# Side-chain replacements in a minibinder against barrier-to-autointegration factor

Barrier-to-autointegration factor is a small DNA-binding protein, and the target here was an insect version, from Endopterygota. Its site combined nonpolar helical surface with loops bearing charged residues. The binder was a helical miniprotein of 93 residues.

Target sequence: MSSTSKKHRNFIAEPIRGKRVTELPGIGETLGERLSGRGYNTADKVLGQYLVMDRDRRSFERFLRKNCNANSKQVSDCYNGLDTWSKEFL

Starting binder: MSRKEEVEKMLRALESYLLILVRNDPSLLLWFANLIQSVFSDKEKELLDKFAFKMIKIMKENEGKPVEERKEIARKGFAEFKKEMEKILEEEQ

Co-folded model of the target and the binder:
Amino acid sequence: MSSTSKKHRNFIAEPIRGKRVTELPGIGETLGERLSGRGYNTADKVLGQYLVMDRDRRSFERFLRKNCNANSKQVSDCYNGLDTWSKEFL
Amino acid sequence: MSRKEEVEKMLRALESYLLILVRNDPSLLLWFANLIQSVFSDKEKELLDKFAFKMIKIMKENEGKPVEERKEIARKGFAEFKKEMEKILEEEQ
Repeated sequence: MSSTSKKHRNFIAEPIRGKRVTELPGIGETLGERLSGRGYNTADKVLGQYLVMDRDRRSFERFLRKNCNANSKQVSDCYNGLDTWSKEFL
Repeated sequence: MSRKEEVEKMLRALESYLLILVRNDPSLLLWFANLIQSVFSDKEKELLDKFAFKMIKIMKENEGKPVEERKEIARKGFAEFKKEMEKILEEEQ
């Protein structure tokens, strides 16, 4: 069942330019600070990592758990946002 | 996975990211090139660096054009780069 959250809908509705990492679905201030500390301060950098992982859900969700300690819901929400966005804009 | 397969995977990712950059900051191409660089040989890295700088310039010069035209420019630049990269890969067997 796809997320219907406002954050998800906002993210997938527009191009990614200039968006901070905290604008990704599932990524709040705490996770965003952790990702920024790992060199992922913008949403387009996390999207780049998603592409490097060949859009593979398991690999990408593992990356999030390892690099920002995201929980099950947070990793799923983020992946779904990126996957939906890339189907719309790629 | 063989190194050839890893390089091909990164080339697919690079092409997709380049199309994202049509609507984004072209300088992110340097960040992305550094992200994927470890799978490439020294000769391949030189080509990737040259491509990155050339493409950033081209993309900045064409920012005023329609998105679909900018995408086509990016695809043509990538296709030339990919052909050259594949030639190097064959020589490194």

Target residues L47, G48, L51 and V52 formed the middle of the site. The target's D54 and R55 lay to one side, and its D44 and the loop from P15 to G18 to the other.

All structures and outcomes below came from computational prediction, and none was measured in an experiment. Each design was made from, and compared with, the best one so far, called the parent.

## L28->Y

Binder L28, in helix 2, rested against target D44. Compared with the parent, L28->Y produced far looser predicted binding. The model could not place the binder with confidence, so the new contacts were unknown. The aromatic ring may have been too bulky for the space that leucine occupied. The parent was kept.

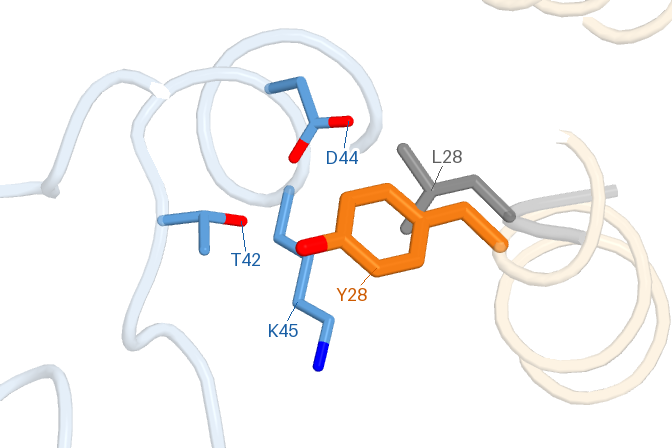
L28->Y beside target T42, D44 and K45, with the old side chain in gray, the new one in orange and target residues in blue. These views use one predicted model apiece and draw its polar contacts as dashes; the text counts only contacts that most of the models share.

## N24->Y and D25->L

In the loop after binder helix 1, N24 hydrogen-bonded to target D44 and, through its backbone, to target R17, which binder D25 only grazed. The short verdict on N24->Y with D25->L was likely much worse binding. No reliable arrangement of the complex emerged, and the pair was dropped. Larger, more hydrophobic residues probably suited this charged patch poorly, although neither replacement could be blamed alone.

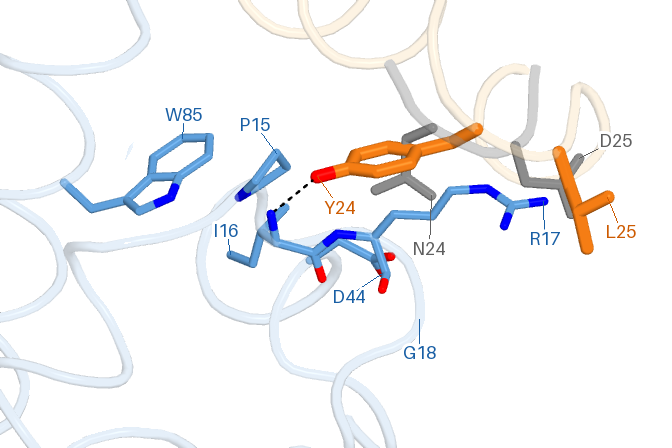
N24->Y and D25->L with target P15 to G18, D44 and W85.

## K9->R

Binder K9, in helix 1, lay against target M53 and D54. For K9->R, the model returned essentially unaltered binding. Arginine only brushed target V52, M53 and D54, but it preserved a positive charge near the aspartate, which may have mattered more than close packing. Lysine stayed.

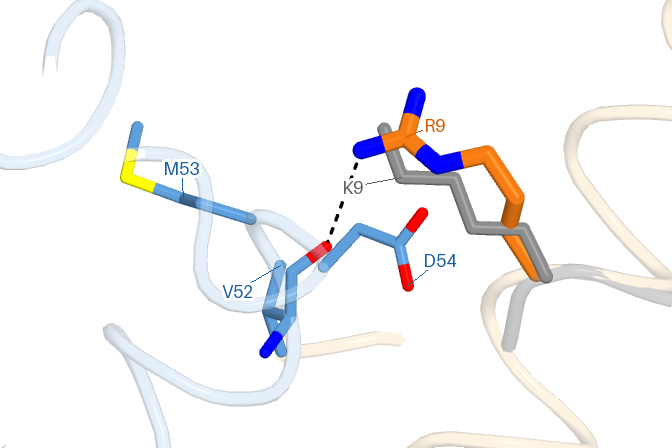
K9->R near target V52, M53 and D54.

## N24->E

This design put an acid in place of binder N24, the loop residue linking target R17 and D44. The computed outcome of N24->E was no real change in binding. Glutamate contacted target I16 and R17 and hydrogen-bonded to the backbone of R17 and G18, but also brought its negative charge close to target D44. The gains and costs plausibly cancelled, and the parent was retained.

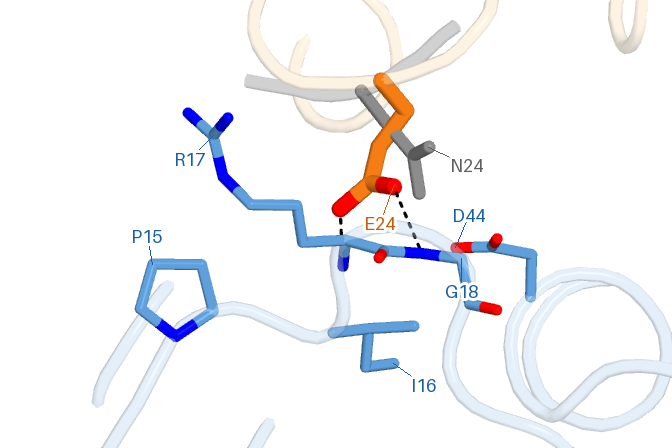
N24->E beside target P15 to G18 and D44.

## R12->N and R23->E

In binder helix 1, R12 formed a salt bridge with target D54, and R23 leaned on target P15. The variant carrying R12->N and R23->E was predicted to engage the target less strongly than the parent did, and was set aside.

N12 had no lasting contact, while the backbone of E23 hydrogen-bonded to target R17. Binder K9 took over the salt bridge to target D54, but binder S16 lost its hydrogen bond to target R55. Disturbing these polar contacts may have caused the decline, though the two replacements were not separated.

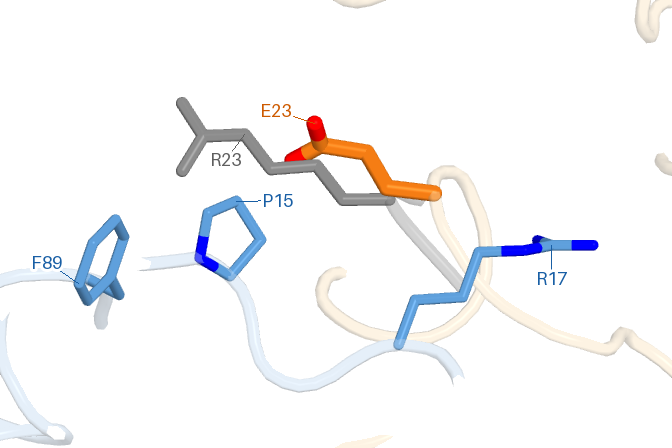
R23->E with target P15, R17 and F89.

## R23->Y

Binder R23, touching target P15 at the end of helix 1, was next replaced alone. Relative to the parent, R23->Y gave far tighter modelled binding, and this design became the parent.

Tyrosine kept the contact with target P15 and added target F89. An aromatic ring offers a broad face to proline and phenylalanine, which probably explained the gain. Elsewhere, K71 in binder helix 4 gained a hydrogen bond to the backbone of target F89. Binder Y17 moved its hydrogen bond from the backbone of target D44 to the side chain, while binder L28 lost touch with that residue.

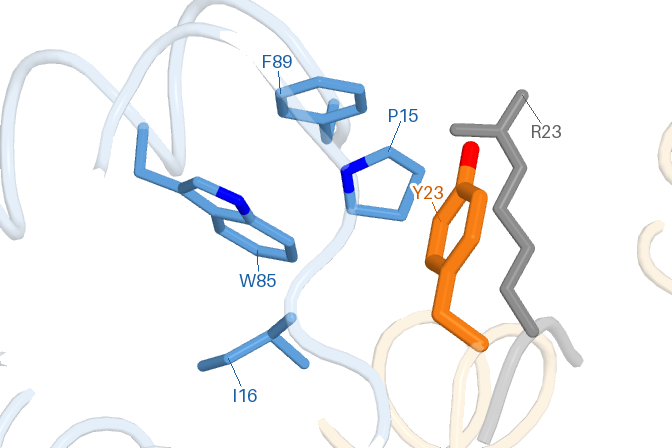
R23->Y among target P15, I16, W85 and F89.

## A13->I and W31->Q

Binder A13, in helix 1, sat against target L51, and W31, in binder helix 2, covered target Y40 and K45. In brief, A13->I with W31->Q meant likely far worse binding. The binder's placement became uncertain, and neither replacement was kept. Isoleucine may have crowded a close approach, glutamine may have given up useful aromatic packing, or both.

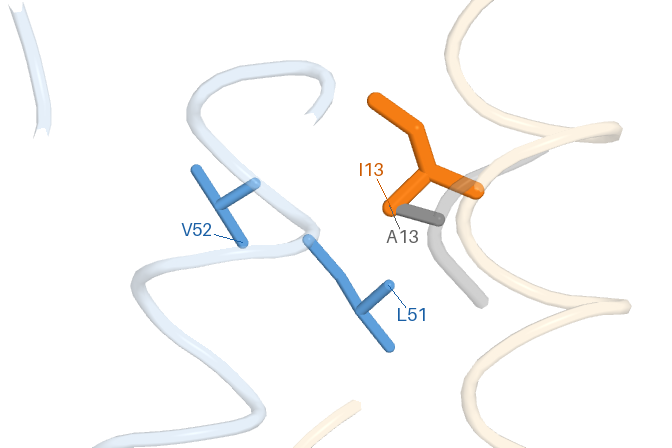
A13->I beside target L51 and V52.

## Y17->F

Binder Y17, in helix 1, packed against target G48 and L51 and hydrogen-bonded to target D44. The model reported about the same binding for Y17->F. Phenylalanine preserved the packing without the hydrogen bond, suggesting that the hydroxyl brought little net benefit in this parent. The replacement was not carried forward from this design.

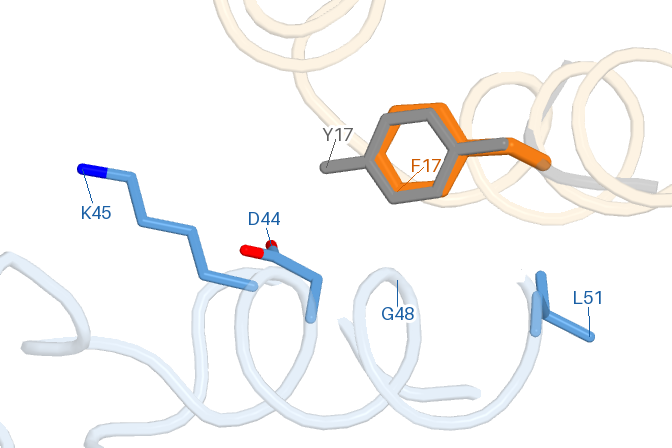
Y17->F with target D44, K45, G48 and L51.

## K9->D

Binder K9 now touched target D54, and this replacement reversed its charge. The predicted outcome of K9->D was a loss of binding. Aspartate made no persistent contact with the target, presumably because it was short and repelled by D54. Since arginine had been tolerated, the position seemed to prefer a long, positive side chain. Lysine again stayed.

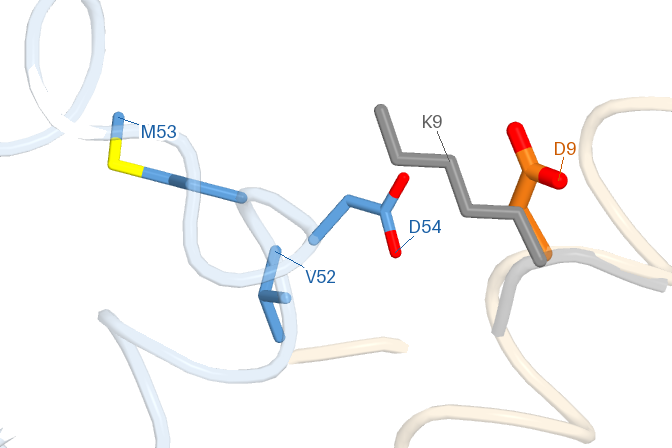
K9->D near target V52, M53 and D54.

## N24->K and K71->I

Binder N24 hydrogen-bonded to target D44, and binder K71 to the backbone of target F89. With N24->K and K71->I, the binder was expected to engage the target far less strongly than the parent did. The model found no dependable complex, and the pair was discarded. Isoleucine could not supply the side-chain hydrogen bond, and the new lysine may have been repelled by target R17, but their separate effects were unknown.

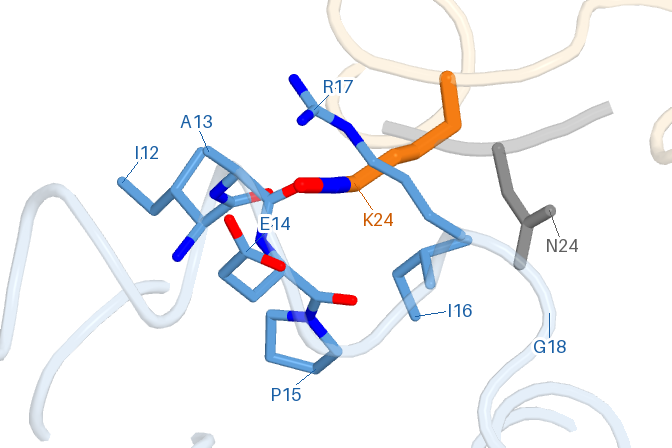
N24->K beside the target segment from I12 to G18.

## I20->W

Binder I20, in helix 1, nestled among target L47, L51, W85 and L90. Set against the parent, I20->W produced much looser computed binding and was rejected. Tryptophan still touched target L47 and W85 but exchanged L51 and L90 for I16 and D44. Binder L28 regained target D44, while binder W31 lost target Y40. The large ring probably overfilled this hydrophobic spot and shifted the surrounding interface.

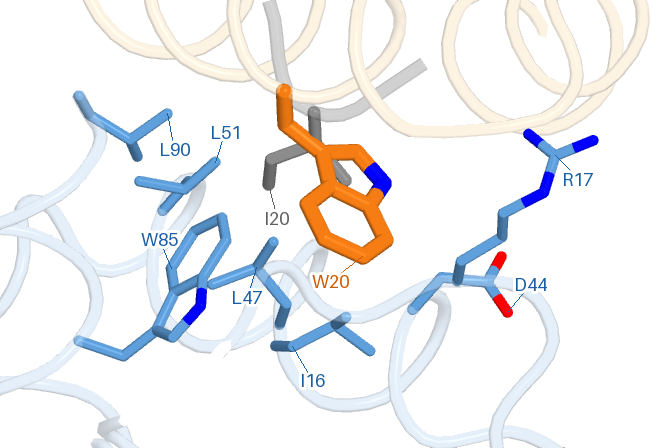
I20->W among target I16, D44, L47, L51, W85 and L90.

## N24->D

Binder N24, hydrogen-bonded to target D44, was exchanged for an acid of nearly the same shape. The verdict on N24->D was likely better binding, and the design became the parent.

Aspartate lay against target I16, R17 and D44, despite sharing the charge of D44. Binder Y23 gained a backbone-to-backbone hydrogen bond with target R17, and binder Y17 and L28 settled against target D44. A negative charge near target R17 may have helped. The longer glutamate had brought no gain, perhaps because it fitted differently, although it was tested in an earlier parent.

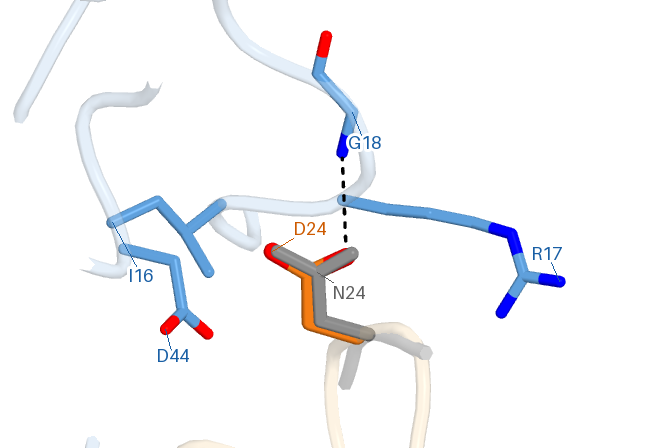
N24->D with target I16, R17, G18 and D44.

## F53->K

Binder F53, in helix 3, had no consistent contact with the target. For F53->K, the prediction was practically unaltered binding. Lysine made no such contact either, so the position probably lay outside the interface. Phenylalanine was kept.

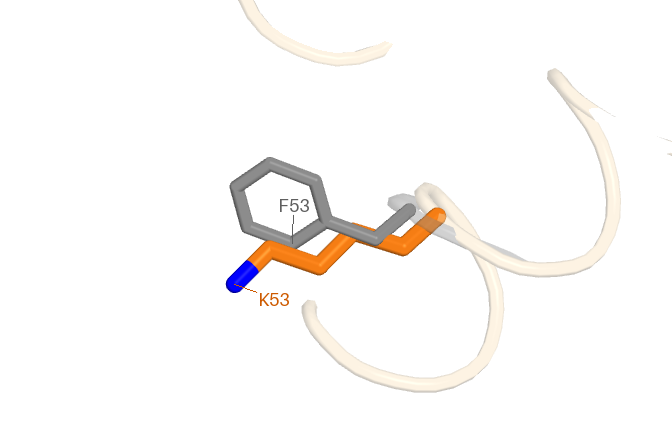
F53->K, with no target residue close enough to be drawn.

## A13->V

Binder A13 faced target L51 with only a methyl group. The modelled result of A13->V was a loss of binding, so alanine remained. Valine touched both L51 and V52 of the target, but the salt bridge from binder R12 to target D54 disappeared. So did the hydrogen bond from binder S16 to target R55 and the packing of binder L35 against target V52. The branched side chain probably wedged the surfaces apart.

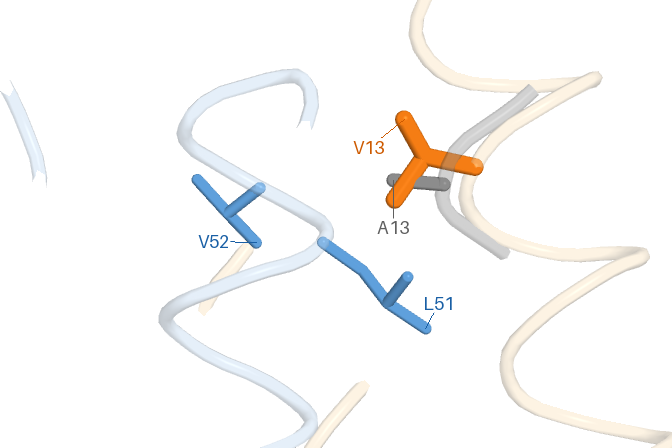
A13->V facing target L51 and V52.

## M10->K

Binder M10, in helix 1, rested on target V52. In the model, the M10->K variant engaged the target about as strongly as the parent did. Lysine kept that contact, its methylene chain presumably standing in for methionine. Binder Y17 stopped packing against target D44 and moved its hydrogen bond to that residue's backbone, and binder Y23 lost its backbone bond to target R17, with little apparent cost. Methionine stayed.

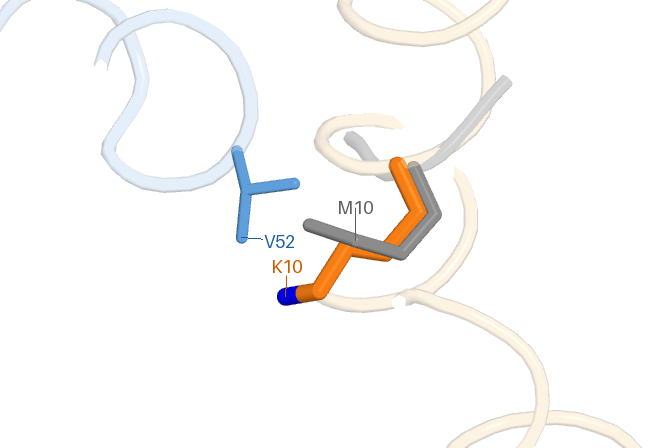
M10->K beside target V52.

## Y17->F in the parent carrying D24

Binder Y17 now packed against target D44, G48 and L51 and still hydrogen-bonded to D44. Compared with this parent, Y17->F produced tighter predicted binding and was carried forward.

Phenylalanine retained target G48 and L51. Binder K9 gained contact with target M53, while binder Y23 lost its backbone bond to target R17. These contacts did not explain why a previously neutral replacement now helped. Possibly the new acid at binder position 24 had made the surroundings of target D44 less accommodating to the hydroxyl.

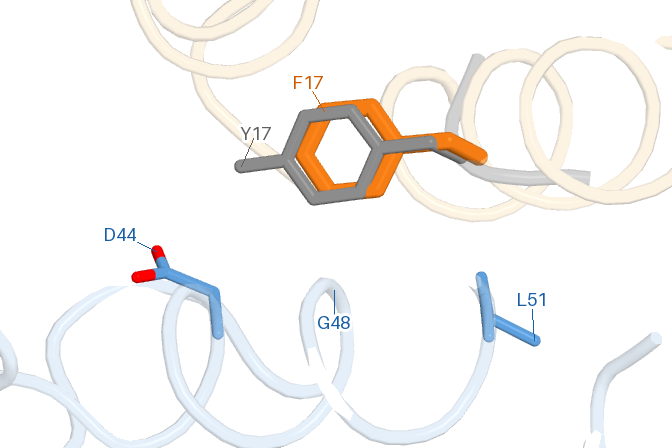
Y17->F with target D44, G48 and L51.

## F17->V and I20->V

Binder F17 lay over target G48 and L51, and binder I20, a helical turn away, touched target L47, L51, W85 and L90. In short, F17->V with I20->V gave likely better binding, and both were kept.

V17 only skimmed target L51, and V20 retained target L47 and L90. Binder D24 lost its packing against target R17, but binder Y23 gained backbone-to-backbone hydrogen bonds with target I16 and R17 and reached target W85. Smaller side chains may have let the end of helix 1 settle closer to the target loop, though neither replacement could be credited alone.

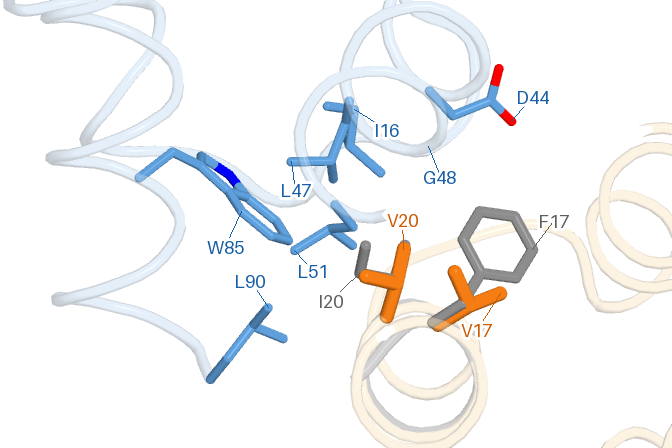
F17->V and I20->V with target I16, D44, L47, G48, L51, W85 and L90.

## The design carrying Y17->V, I20->V, R23->Y and N24->D

The last design was the best overall, with a confidently modelled interface and far better predicted binding than the start.

Final binder: MSRKEEVEKMLRALESVLLVLVYDDPSLLLWFANLIQSVFSDKEKELLDKFAFKMIKIMKENEGKPVEERKEIARKGFAEFKKEMEKILEEEQ

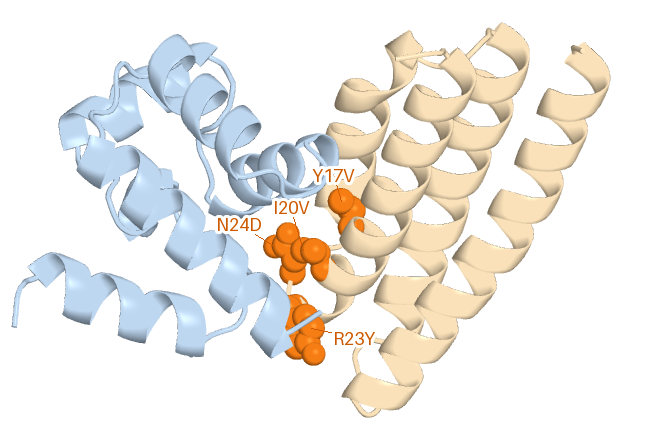
The whole final complex, with the target in pale blue, the binder in pale orange and the side chains that differ from the start as orange spheres.

## What the predictions favored against this target

The clearest preference was for tyrosine at binder position 23, where it met target P15, W85 and F89 and paired its backbone with the target loop. Aspartate was favored at position 24, and in the final complex binder D25 and E63 formed salt bridges with target R17.

Across the nonpolar middle, the predictions favored compact binder side chains: alanine at 13, and valines together at 17 and 20. Binder L28, W31, F32 and L35 supplied hydrophobic packing from helix 2. Near target D54 and R55, the favored arrangement had positive residues at binder positions 9 and 12 and serine at 16, while binder K71 held the backbone of target F89. Several of these roles rested on modelled contacts rather than isolated replacements. Binder positions 10 and 53 tolerated lysine.

The predictions argued against added bulk at binder positions 13, 20 and 28, and against aspartate at 9. Tyrosine or lysine at 24 also fared poorly, although each was tested only alongside another replacement.